The target was a MOSC domain-containing protein from Microbacterium.

Target sequence: MGTVQRIFRYPVKSMLGEELTSVQVDETGVVGDHVWALVDVETGKLGNAKNPRKWGHLLKYRAEYIEEPVRGEPLPPLRFTFPDGTIVLSTDPLIDDKLSASIGVEVSLKRMDEVESTTSEMIWLDMLGDTSFSEKGKVNERGELQIDFDLEAPPGRSYDLGHLHILTTSSIAHAQELNPAGNFDPRRYRPNFVIDTTGDGFVEAEWFDKTLTVGSVSSVVMMNAVRCIMTTLSHGELPVDRGTLRTLVKHNTKRVEPMGDWACFGVYAEVTEVGTVSVGAVATVTDREPTQASA

Starting minibinder sequence: MLSPGDLRKHRIIIILRFEEDYVEVYIYIFDEDGELVDSFDFEVYKDDDDDDDDNIYSYDGDEDELFYIVAQQIFSYFFDF

Predicted complex (target, then binder):
Amino acid sequence: MGTVQRIFRYPVKSMLGEELTSVQVDETGVVGDHVWALVDVETGKLGNAKNPRKWGHLLKYRAEYIEEPVRGEPLPPLRFTFPDGTIVLSTDPLIDDKLSASIGVEVSLKRMDEVESTTSEMIWLDMLGDTSFSEKGKVNERGELQIDFDLEAPPGRSYDLGHLHILTTSSIAHAQELNPAGNFDPRRYRPNFVIDTTGDGFVEAEWFDKTLTVGSVSSVVMMNAVRCIMTTLSHGELPVDRGTLRTLVKHNTKRVEPMGDWACFGVYAEVTEVGTVSVGAVATVTDREPTQASA
Amino acid sequence: MLSPGDLRKHRIIIILRFEEDYVEVYIYIFDEDGELVDSFDFEVYKDDDDDDDDNIYSYDGDEDELFYIVAQQIFSYFFDF
């Protein structure tokens, strides 16, 4: 049991988003969340801060809706705040040119919802997640360690794994105890909801396959949220901090089926009942009901 | 949920060049037809007590942490988190 402490939305992939006091939730998550992305015009690939050399600076841009999105209605325009403070609306006919000039890569702002992708289960090489692939390494003729293997993965790039991203204050506090010097600001982890909980440790890790009810919204917790290098980058004014991932690698590596063993912080949930979530709303976790076979 | 028919075989080649202060990592990704579909590279710095916490990628001298970073980059190529 807990209460919603903070609410966030991230309209554009890999950019900063907005902290809110209330949001509507539809069948795909927080209304307006991750609707947009930048596409590298030259390569056709999405801009993603997980490739920090090329895209890490996207975390210096903020995207916000100019008014609160309403479930079932067209989304409002976005307001972009560039690193230098320049403000540009998504409806600006030169938006792509202005983003491209600022970012230094030719990009186009695109909606993500044109091609649906449904996936709640993925097949992975277990050895990738537990790092056992390193044992296959051989020193090549140039004195470099070379590792060769086959991997089965979806074609193309970027499958969306969850509707809602959820983190608890108990998890944040526990990570902070494990690394007192660490900067475990929830914004690094891009949750939709930070839930204030009374338990100790990584409490939401125990919510797998349970119903999470938050205000009028119901969801099923589908997996622990795997974390990557993006969490260590500078997010807005937050400093670079490698401990934000290192601590999780050492202390919260979990089996995430079918993906293998990965550092986790928070959970992903799939929406089963739409509604509204406000700061202060009650959050409860209950076992899922058995499949109805009464008849 | 991904079915077996949604998955494709890829060949991954990773090259690590160990330098004094960092490891240079090259990743090459080939599709099931043997065509190179992407490659990228990055550096992972050794994290010791010498003030180099500013590096984007670093590990604390534990090679399992180094290889987790490498695995994570490959994972992130295919999946969006």

All structures and binding effects described here were predicted by computation, not measured in a laboratory.

The first candidate made the binder loop mutations D47→R + D52→L. D47 had formed a salt bridge with target R246, while D52 grazed target R242. Predicted binding was essentially unchanged, so the starting sequence remained the working design. R47 found no lasting partner and L52 stayed marginal, suggesting that this salt bridge was dispensable.

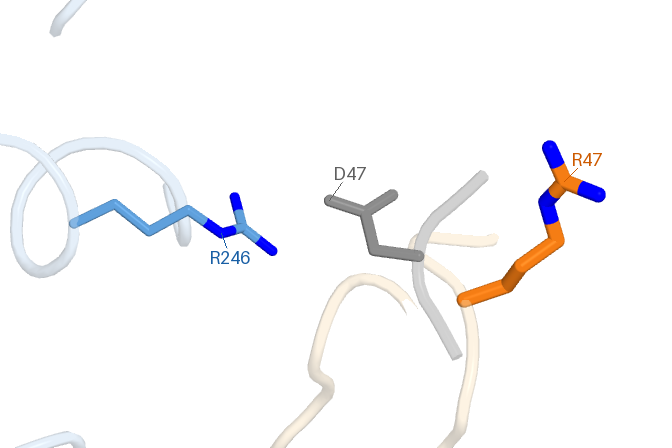
D47→R beside target R246, with the old side chain gray, the new one orange and target residues blue. These views use one predicted model apiece and draw its polar contacts as dashes; the discussion ignores those that don't recur across predictions.

In L2→K + E43→D, the binder's N-terminal leucine had rested against target E121, P154 and Y159, and strand residue E43 had brushed target R53. The score hardly moved, and neither mutation was kept. K2 lost its hold on the target while D43 formed a salt bridge with R53; the effects may have been small or offsetting.

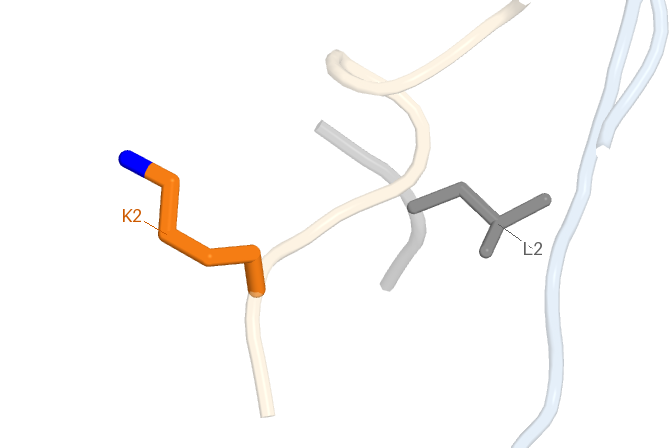
L2→K, with the old binder laid onto the new pose and no target residue close enough to draw.

Next came F18→R + D53→E. F18, in the binder's first strand, had leaned on target L145, and loop residue D53 had skimmed target V240. This candidate tied with the working design, which stayed. R18 only grazed L145 and E53 had no consistent contact, so the aromatic contact seemed to matter little.

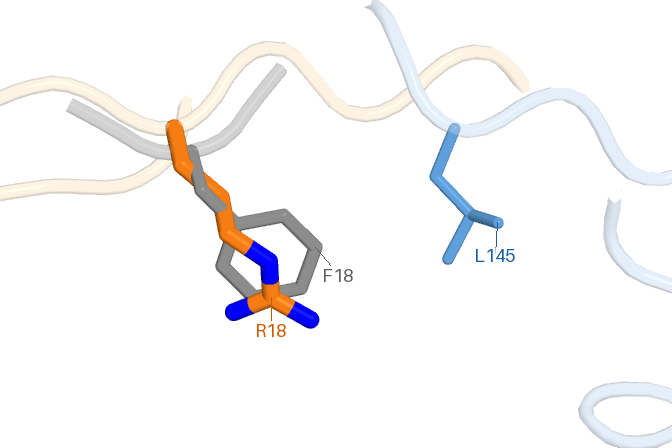
F18→R near target L145.

A71→R + Q72→E changed neighbors in the binder's helix. A71 had touched target L128, F133 and W262, and Q72 had lain against target C228 and W262. The pair was predicted to strengthen binding greatly and became the working design. R71 kept alanine's partners and added hydrogen bonds to the backbone of target L128, G129 and D261, while E72 lay against C228 and target I229. Arginine plausibly suited the site because its long stem could cover hydrophobic groups while its tip reached backbone carbonyls, though this candidate alone could not separate the mutations.

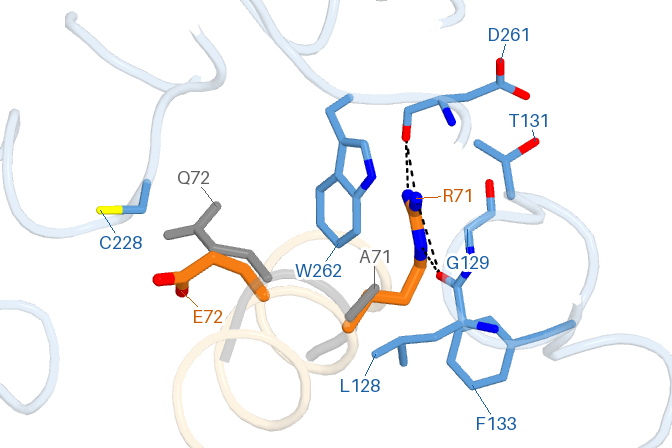
A71→R + Q72→E among target L128, G129, F133, C228, D261 and W262.

D53→E + R71→A altered the binder loop residue near target V240 and reverted the arginine that bonded to the target backbone. The result was a far poorer predicted binder and was discarded. E53 remained peripheral, and A71 touched only target L128 and F133, without hydrogen bonds. Because D53→E had appeared in a neutral candidate and E72 was still present, R71 probably supplied much of the earlier gain.

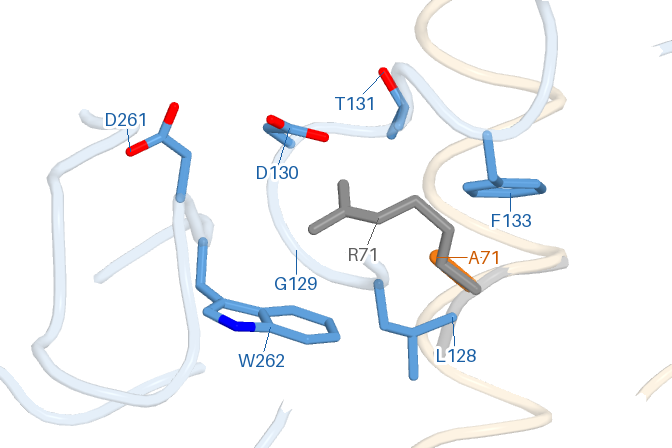
R71→A near target L128, G129, F133, D261 and W262.

L2→V + E65→M replaced a binder residue now only skirting target E121, M122 and Y159, and a helix glutamate salt-bridged to target R246. The complex was predicted to be about as stable as before, and neither mutation was adopted. V2 met target T119, and M65 spread across target L245, R246 and V249. That hydrophobic contact may have compensated for the lost charge pairing.

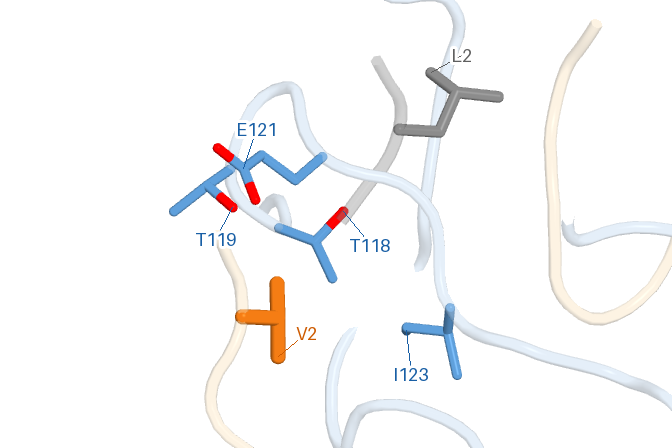
L2→V near target T119, E121 and I123, with the old binder laid onto the new pose.

The binder loops were varied in D53→L + F79→Y. D53 had been at the fringe of target V240, whereas F79 had nestled among target I123, L125, A153 and P154. With no appreciable change in score, the working design stood. L53 settled against V240, and Y79 traded A153 for target M122, apparently preserving a comparable ring contact.

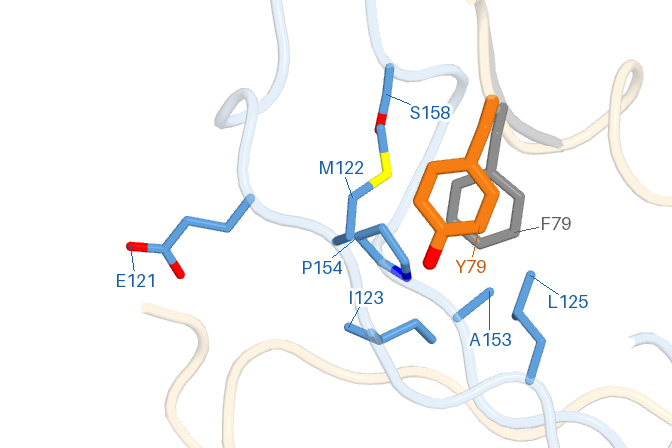
F79→Y among target M122, I123, L125, A153 and P154.

F67→L + Y68→F altered adjacent aromatics in the binder's helix. F67 had contacted target F133, S134 and L145. Y68 had sat among target L245, V249, W262 and A263, hydrogen-bonding to the backbone of R227 and A263. The candidate was far inferior by the score and was dropped. No reliable binding pose emerged, so new contacts could not be read. Losing the ring at 67, the hydroxyl at 68, or both may have removed an anchor.

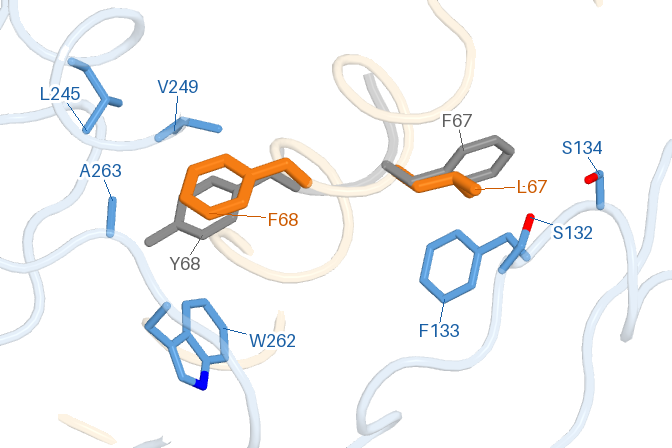
F67→L + Y68→F near target F133, S134, L245, V249, W262 and A263.

S58→V + S76→Y replaced a binder strand serine hydrogen-bonded to target R242 and a helix serine touching target K50. Together they were predicted to stabilize the complex, and both entered the working design. V58 rested against R242, Y76 reached target C228 as well as K50, and binder E72 gained a hydrogen bond to the backbone of target I229. The larger side chains probably buried more surface, although neither was tested alone.

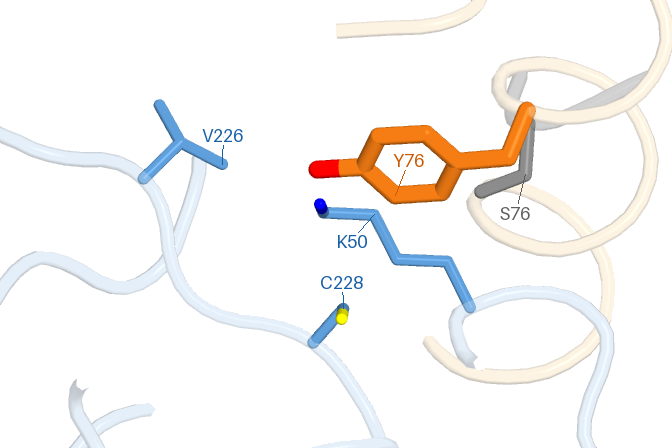
S76→Y beside target K50, V226 and C228.

In H10→R + E72→I, binder H10 had paired through its backbone with target L151, and E72 had touched target C228 and I229 while bonding to the latter's backbone. This was a poorer predicted binder and was set aside. R10 preserved the strand pairing, but I72, against C228 and target W262, could not make the hydrogen bond. That loss was a plausible cause, though R10 could also have contributed.

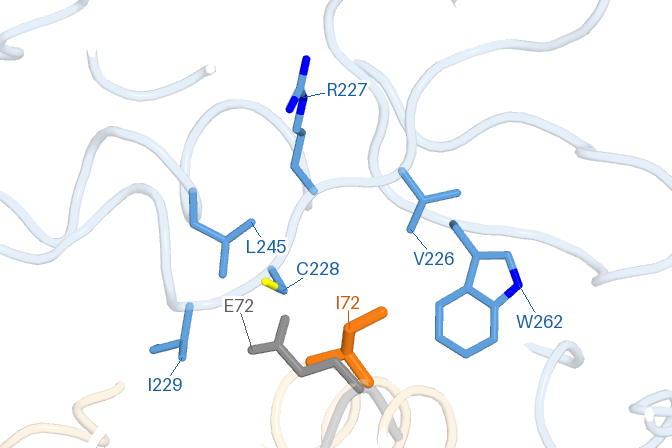
E72→I near target C228, I229 and W262.

E65→A + D80→E changed the binder's helix glutamate paired with target R246 and a tail aspartate that touched target L46 and hydrogen-bonded to target N48 and Y159. The mutations were predicted to weaken binding and were not retained. A65 still touched R246 without a salt bridge, and E80 kept only the backbone bond to Y159. Since methionine had been tolerated at 65, lost bulk there or a poor fit of the longer acid at 80 seemed likelier than lost charge alone.

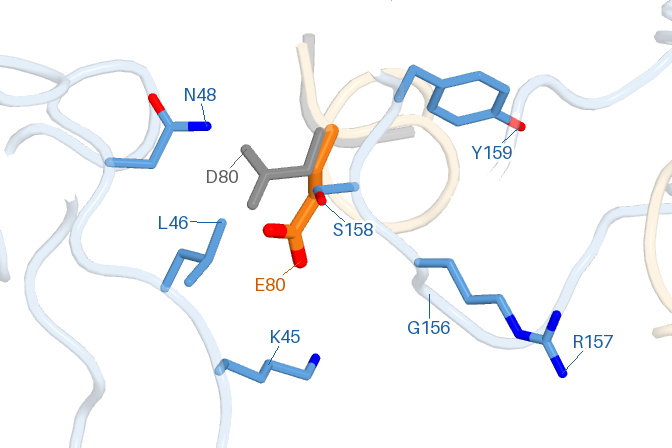
D80→E near target L46, N48 and Y159.

H10→Y + D52→T revisited the binder positions paired with target L151 and bordering target R242. The candidate scored level with the working design and did not replace it. Y10 kept the pairing and added contact with target A153, while T52 made a backbone hydrogen bond to R242. These added contacts did not explain the flat result.

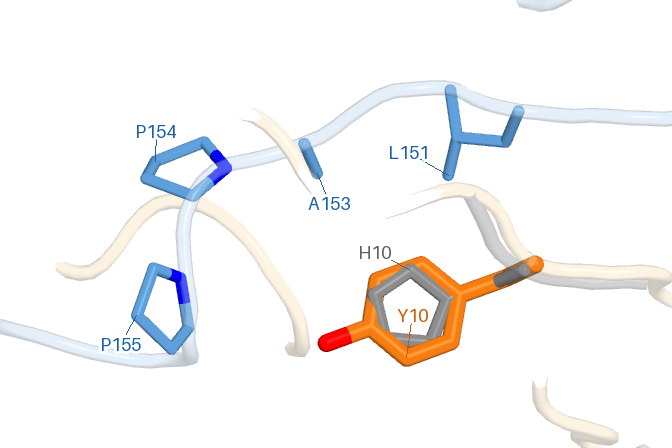
H10→Y beside target L151, A153 and P154.

R71→H + F81→H placed histidines in the binder's helix and at its C-terminus. R71 had bonded to the backbone of target L128 and D261; F81 had lain against target Y159 and L161, its backbone bonding to target K13 and K50. Predicted to destabilize the complex, the pair was rejected. H71 touched target L125, M127, L128 and W262 but made no hydrogen bonds, and H81 lost consistent contact. The result fitted a need for arginine's reach, although the detached terminus might also have been responsible.

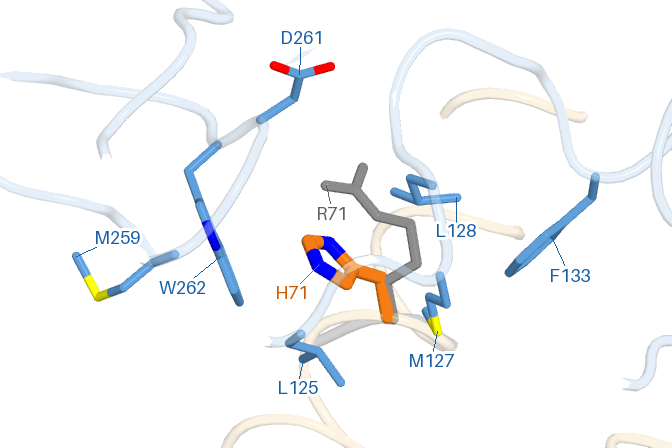
R71→H among target L125, M127, L128, D261 and W262.

H10→Y + F79→L changed the binder strand residue paired with target L151 and the ring lying among target I123, L125, A153 and P154. Predicted binding held steady, and the working design was retained. Y10 again reached A153, and L79 contacted P154 and target Y159, suggesting that position 79 did not strictly need a ring.

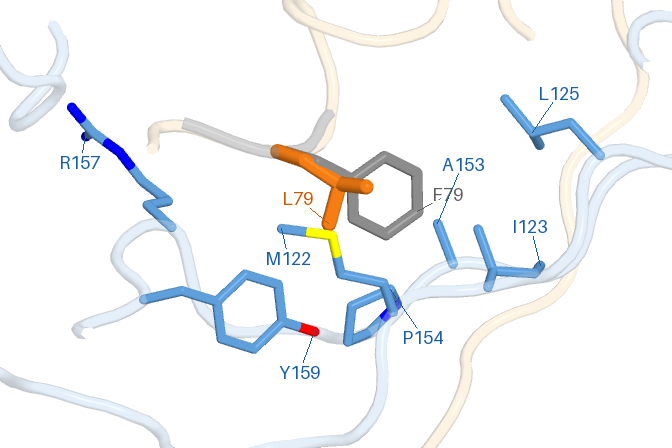
F79→L near target I123, L125, A153, P154 and Y159.

The best design carried S58→V + A71→R + Q72→E + S76→Y. It was far superior to the start by the score, with a confidently modelled interface.

Final sequence: MLSPGDLRKHRIIIILRFEEDYVEVYIYIFDEDGELVDSFDFEVYKDDDDDDDDNIYVYDGDEDELFYIVREQIFYYFFDF

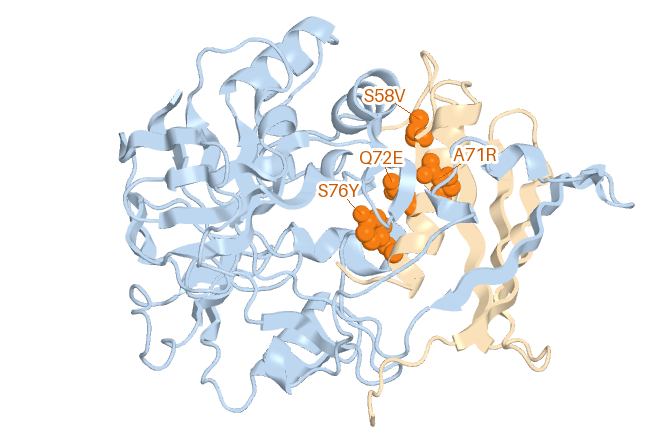
The final complex, with the target pale blue, the binder pale orange and side chains that differ from the start as orange spheres.

Overall, the predictions favored a binder whose first strand paired along target L145 to A153 and whose helix lay against target L128, F133, C228 and W262. The clearest preference was for arginine at binder 71, combining hydrophobic contact with hydrogen bonds to the target backbone. Evidence from paired mutations also favored keeping the aromatics F67 and Y68, a hydrogen-bonding glutamate at 72, the bulkier V58 and Y76, a long side chain at 65, and the short acid D80 beside hydrophobic F81.

Binder positions 2, 18, 43, 47, 52, 53 and 79 tolerated the mutations tried, as did position 10 with tyrosine, but offered no clear gain. The predictions argued most strongly against shortening R71 or stripping the ring from 67 and the hydroxyl from 68 together.